# Fitting a helical minibinder to a DUF86 domain-containing protein

How does a small protein hold on to a surface that is greasy in the middle and charged around the edges? That is the problem at this site on a DUF86 domain-containing protein from Muribaculum. Burying nonpolar side chains can drive association, but any charge stripped of its water along the way needs a partner in return.

The target sequence is: MREAIRDRERLLHIDEAIERLLDGSKSRIDEIREGSLEYYGIVKLLEIIGEAVYKLTSDFRDSHAETPWRQIERMRHVLVHGYYTVRYDFIKEVIETDIPILKSQIQKYLSEFD

The starting binder, a 73-residue design with two helices, is: SELEELQRAIEAFEDASWDVLEEAMEEVEEGEEEGGEEEGLSEDELSALFIAIFKEQRALRQEYVELLEAENQ

All the structures and effects described here are computed predictions about the interface, and none is measured.

At the outset, binder W18, F50 and F54 cover a patch formed by target M75, V78, F90 and V94. On the first helix, binder D15, D19 and E22 form salt bridges with target R74, while on the second, R58 pairs with target E93 and D98. Each mutant is built from the incumbent, the best design so far, and compared with it.

## E to K at position 11, R to M at position 58

Relative to the starting design, these mutations make the predicted interaction much weaker. Binder E11 lies against target R70 and near the like-charged D62, while R58 bridges E93 and D98. Methionine has reach but no charge to offer those acids. The mutant cannot be placed reliably, so the lost bridges are only a suspected cause.

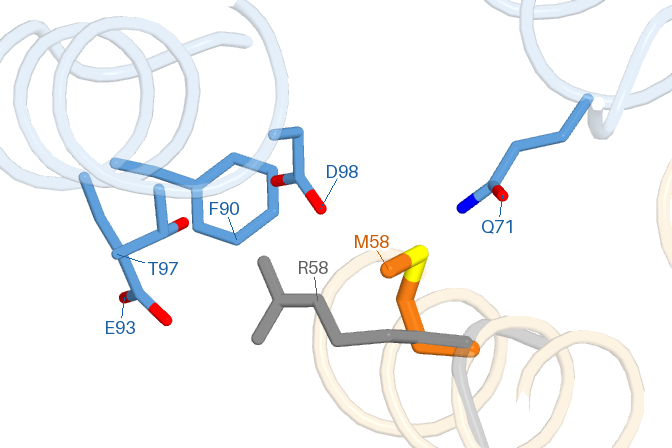
R to M at position 58, laid onto the earlier design's pose near target E93, T97 and D98, with the old side chain gray, the new one orange and target residues blue. These views use one predicted model apiece and draw its polar contacts as dashes; the text goes by what most predictions agree on, which may be fewer bonds.

## R to H at position 8, R to Y at position 58

With this pair, affinity will probably fall steeply. Both binder arginines form salt bridges, R8 with target D62 and R58 with E93 and D98. Neither tyrosine nor a mostly neutral histidine replaces that charge. Again no dependable binding arrangement emerges, and either mutation could be responsible.

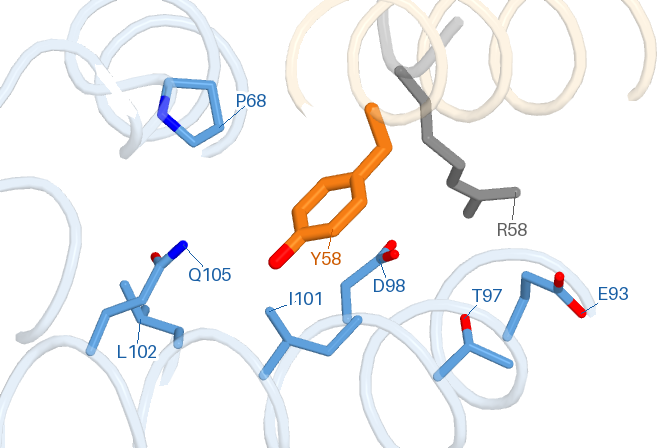
R to Y at position 58, with target E93, T97, D98 and I101.

## R to I at position 61, L to I at position 68

Should both isoleucines go in, recognition is predicted to deteriorate badly. Binder R61 donates a hydrogen bond to the backbone of target A65 and rests on P68, whereas L68 only grazes E66. Isoleucine's side chain cannot donate that bond, making position 61 the likelier culprit, though the modelled complex is too uncertain to confirm it.

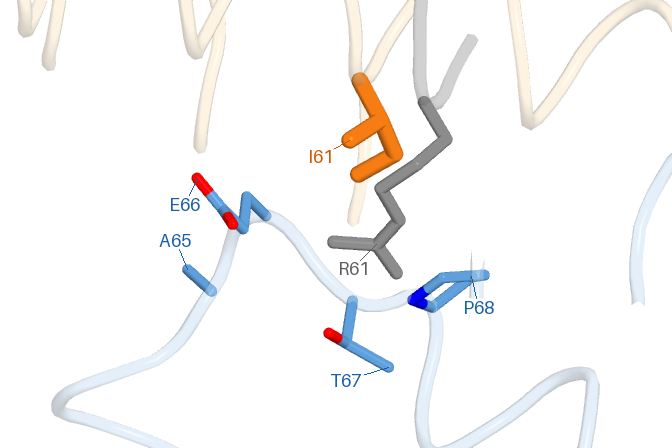
R to I at position 61, beside the target stretch from A65 to P68.

## W to F at position 18, F to M at position 50

Together, these mutations make the computed interaction stronger, and the mutant becomes the incumbent. Binder W18 covers target R74 and V78, and the smaller F18 adds Q71 and M75. M50 keeps V86 and F90 but gives up M75 and V78. The two side chains seem to share out the patch differently, with the smaller ring settling further in. Elsewhere, binder Q57 gains target Q71 and R58 gains T97, while E11 no longer crowds D62.

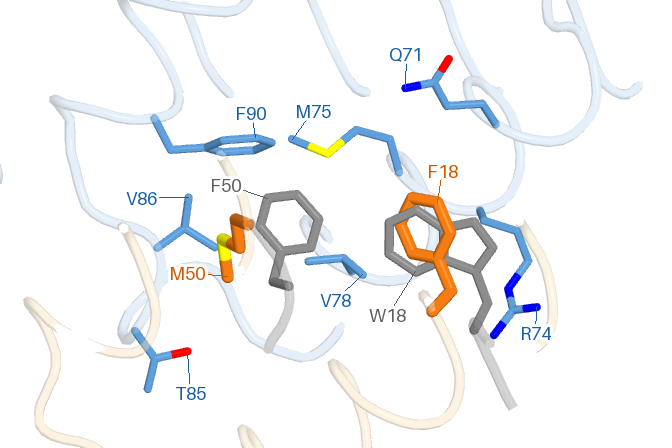
W to F at position 18 and F to M at position 50, around target M75, V78, V86 and F90.

## E to Y at position 43, Y to R at position 64

With these mutations, affinity is expected to drop sharply. Binder E43 sits against target R87, and the ring of Y64 lies on A65 and E66. An arginine near E66 sounds attractive, but it sacrifices a broad aromatic face. The prediction settles on no clear complex, leaving the cause open.

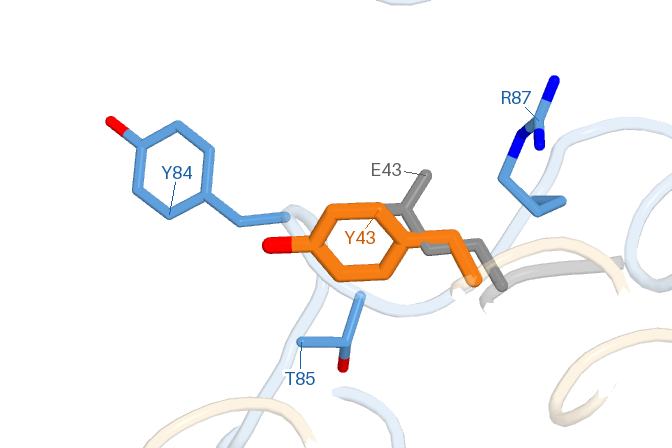
E to Y at position 43, near target Y84, T85 and R87.

## E to T at position 14, E to I at position 29

Should these two glutamates be replaced, modelled recognition improves greatly, and both mutations carry forward. Binder E14 touches target Q71, and T14 touches R70 as well. I29 stays against target Y84 but loses the hydrogen bond that E29 makes there. Such a small change in contacts hardly explains the gain. One possibility is that both sites are sheltered enough to make a carboxylate costly to bury.

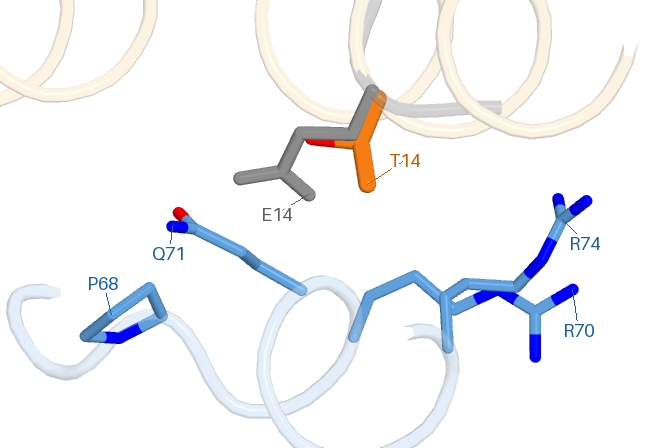
E to T at position 14, with target P68, R70, Q71 and R74.

## E to G at position 43, M to K at position 50

Against the incumbent, this pair makes the predicted interaction far weaker. Binder E43, by now in a salt bridge with target R87, becomes a glycine that scarcely reaches it. K50 retains target F90 but loses V86, and binder M25 slips off G82. Lysine probably pays for bringing a charge into the nonpolar patch, and glycine may loosen the helix.

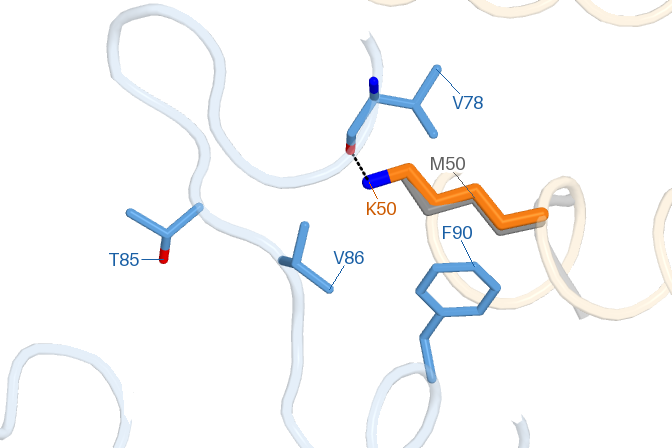
M to K at position 50, among target V78, T85, V86 and F90.

## I to V at position 29, R to L at position 61

With both in place, affinity will probably decrease a great deal. Valine shortens the binder side chain resting on target Y84, and leucine removes the hydrogen bond from R61 to the target's A65 backbone. No trustworthy complex is available to inspect, but this repeats the pattern seen with isoleucine at 61.

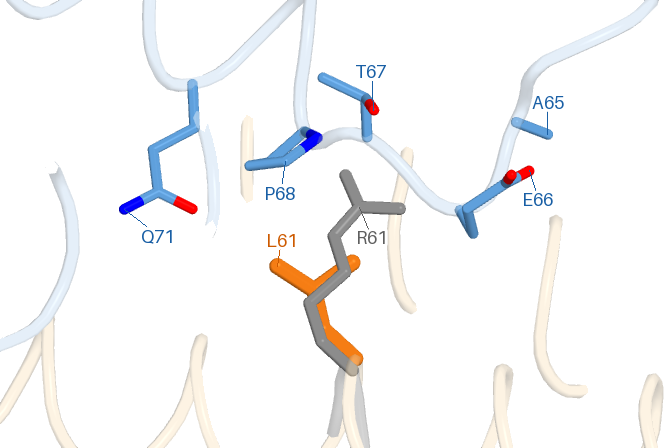
R to L at position 61, laid onto the earlier design's pose near target A65, E66, T67 and P68.

## M to Q at position 25, E to K at position 56

Should these mutations be made, recognition is predicted to improve, and this mutant takes over as incumbent. Binder M25 simply leans on target V78 and G82. Q25 hydrogen bonds to both of their backbones and to T85, and also touches H81. Nearby, binder I29 gains H81 and T85. Position 56 has no lasting contact before or after, so the glutamine is the likelier source, its amide satisfying polar groups that methionine cannot.

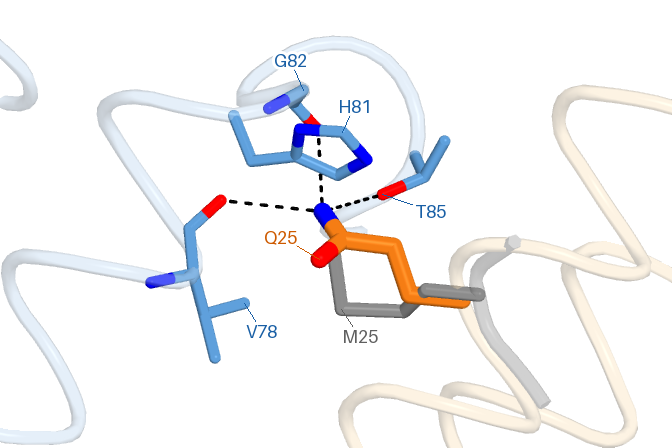
M to Q at position 25, with target V78, H81, G82 and T85.

## E to R at position 11, E to R at position 63

These arginines make the computed interaction neither stronger nor weaker, so the incumbent stays. Binder E11 now forms a salt bridge with target R70, while R11 finds no steady partner. Position 63 stays clear of the target in either form. That bridge appears dispensable, perhaps because it is exposed to water.

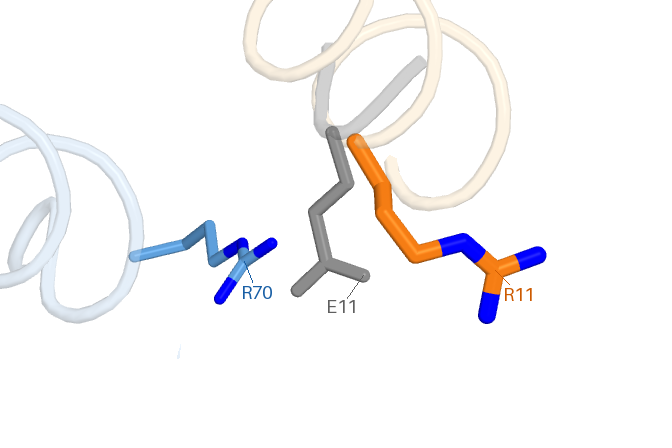
E to R at position 11, beside target R70.

## D to Y at position 19, L to R at position 46

With this pair, affinity will probably decrease. Binder D19 gives up its salt bridge with target R74, which Y19 only brushes, and R46 largely loses the contact that L46 has with T85. Binder I29 also leaves target Y84 and T85. A new hydrogen bond from binder E32 to Y84 apparently cannot make up for these losses.

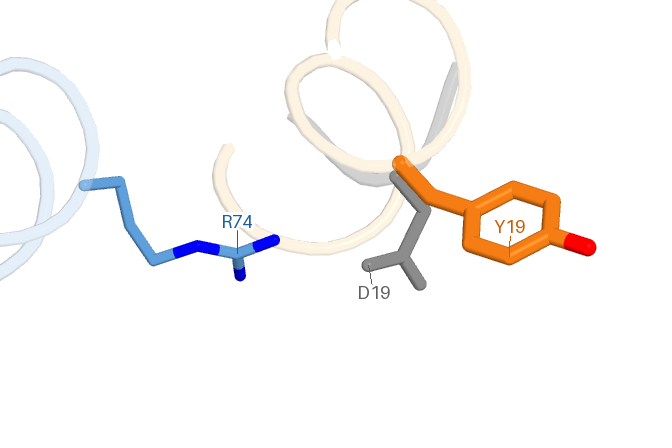
D to Y at position 19, beside target R74.

## E to R at position 11, E to P at 43, Q to M at 57, E to A at 66

Should all four be made, modelled recognition continues essentially unaltered, and none is kept. Binder R11 sits near the like-charged target R70. M57 stays against Q71 without glutamine's hydrogen bond, and position 66 remains out of contact. E43 only skims target Y84, T85 and R87 in this incumbent, which may be why proline, skimming the last two, is tolerated.

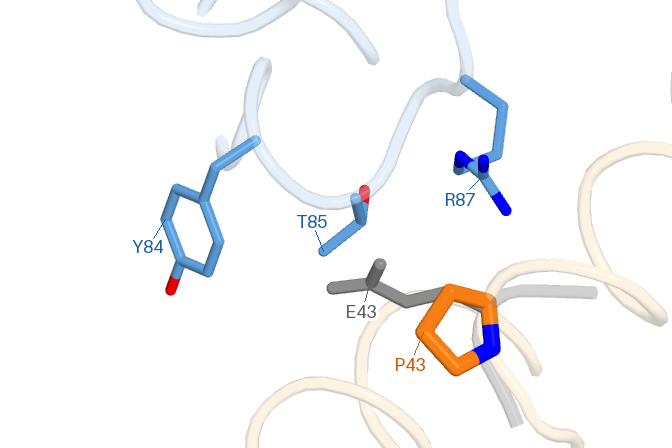
E to P at position 43, near target Y84, T85 and R87.

## Q to L at position 7, E to R at 11, E to L at 37, A to K at 70

This set leaves the predicted interaction about as strong as before, and the incumbent stands. Binder L7 rests on target A65 just as Q7 does, and R11 trades the bridge to R70 for one to D62. Positions 37 and 70 of the binder make no regular contact. Position 11 seems able to take either charge, with an acid and a base both within reach.

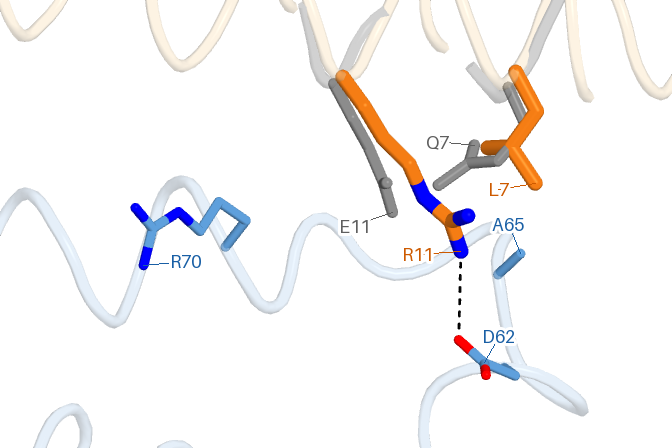
E to R at position 11 and Q to L at position 7, with target D62, A65 and R70.

## E to A at position 5, L to P at position 41

With these mutations, affinity will probably stay put, so neither is adopted. Binder position 5 on the first helix and position 41 in the loop have no persistent target contact, before or after, which fits the outcome.

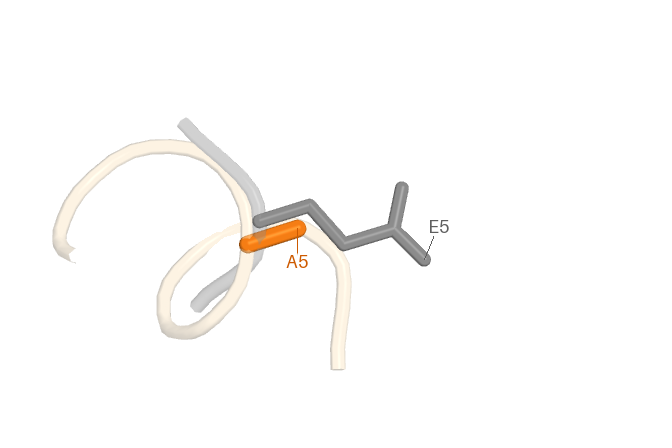
E to A at position 5, with no target residue close enough to draw.

## E to K at position 22, L to M at position 46

Should this pair be introduced, recognition is expected to deteriorate severely. Binder E22 forms a salt bridge with target R74, whereas K22, now sharing its charge, holds no contact. M46 hardly meets T85, binder I29 loses T85 too, and E26 loses its hydrogen bond to target H81. Charge reversal is the obvious suspect, but both mutants that replace L46 also loosen the contacts around T85.

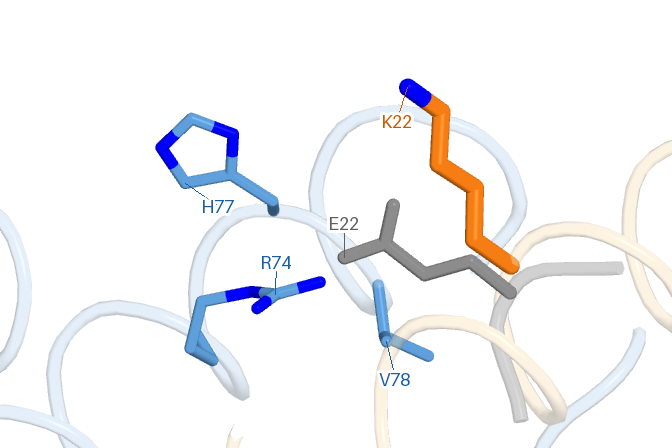
E to K at position 22, near target R74, H77 and V78.

## T to L at position 14, D to E at 44, R to E at 58, Y to R at 64

Together, these make the predicted interaction much weaker. The incumbent has T14 against target R70 and Q71, D44 bridging R87, and Y64 on A65 and E66. Glutamate at 58 would confront E93 and D98 with their own charge. Repulsion is plausible, but the mutant's placement is unreliable and the four effects cannot be separated.

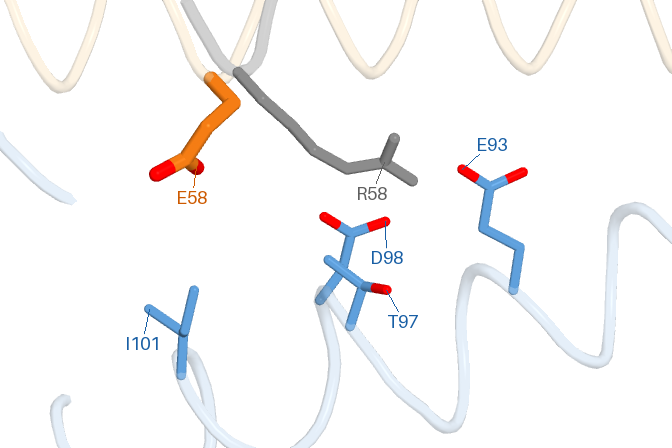
R to E at position 58, laid onto the earlier design's pose near target E93, T97, D98 and I101.

## L to I at position 21, E to L at 32, Q to M at 57, V to I at 65

With these four, affinity will probably increase, and all carry forward. Binder L32 settles against target Y84, which E32 only grazes. M57 trades the hydrogen bond to Q71 for plain contact, I21 brushes V78 as leucine does, and I65 just reaches E66. Binder M50 also shifts from target V86 to M75. Since M57 appeared earlier in a neutral mutant, leucine on the tyrosine ring is an appealing explanation, though an untested one.

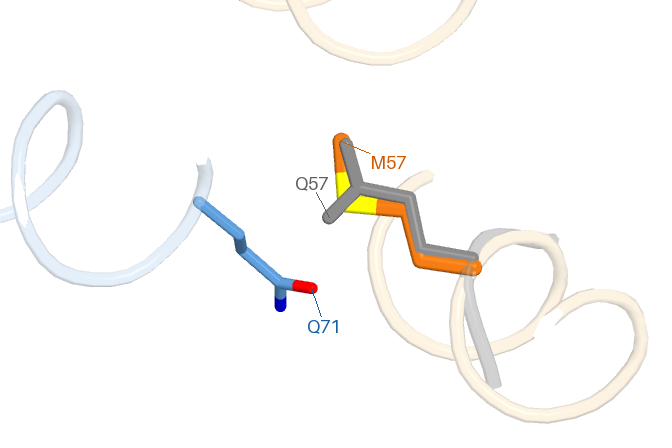
Q to M at position 57, beside target Q71.

## What this target wants

That last mutant is the best design overall, with a confidently modelled interface and far stronger predicted binding than the start.

Its sequence is: SELEELQRAIEAFTDASFDVIEEAQEEVIEGLEEGGEEEGLSEDELSALMIAIFKKMRALRQEYIELLEAENQ

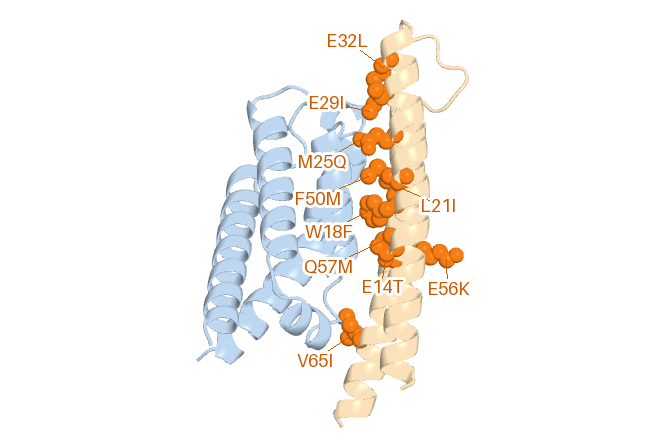
The final complex, with the target pale blue, the binder pale orange and side chains that differ from the start as orange spheres.

The predictions favor a nonpolar center, with binder F18, M50 and F54 covering target M75, V78, F90 and V94. They also favor a small, uncharged T14 near R70 and Q71, aliphatic I29 and L32 against Y84, and L46 on T85. At position 25 they prefer an amide that can hydrogen bond to the target backbone.

Around that center, the favored designs keep acids at 15, 19 and 22 facing target R74, and D44 facing R87. They retain R58 for E93 and D98, R61 for the A65 backbone, and Y64 over A65 and E66. Positions 5, 7, 11, 37, 41, 63, 66 and 70 look more forgiving.

The mutations to avoid, by these predictions, are those that replace R58, R61 or Y64, remove acids facing R74, disturb L46 or put a charge at 50. Because mutations always arrive in groups here, each of these preferences remains an inference.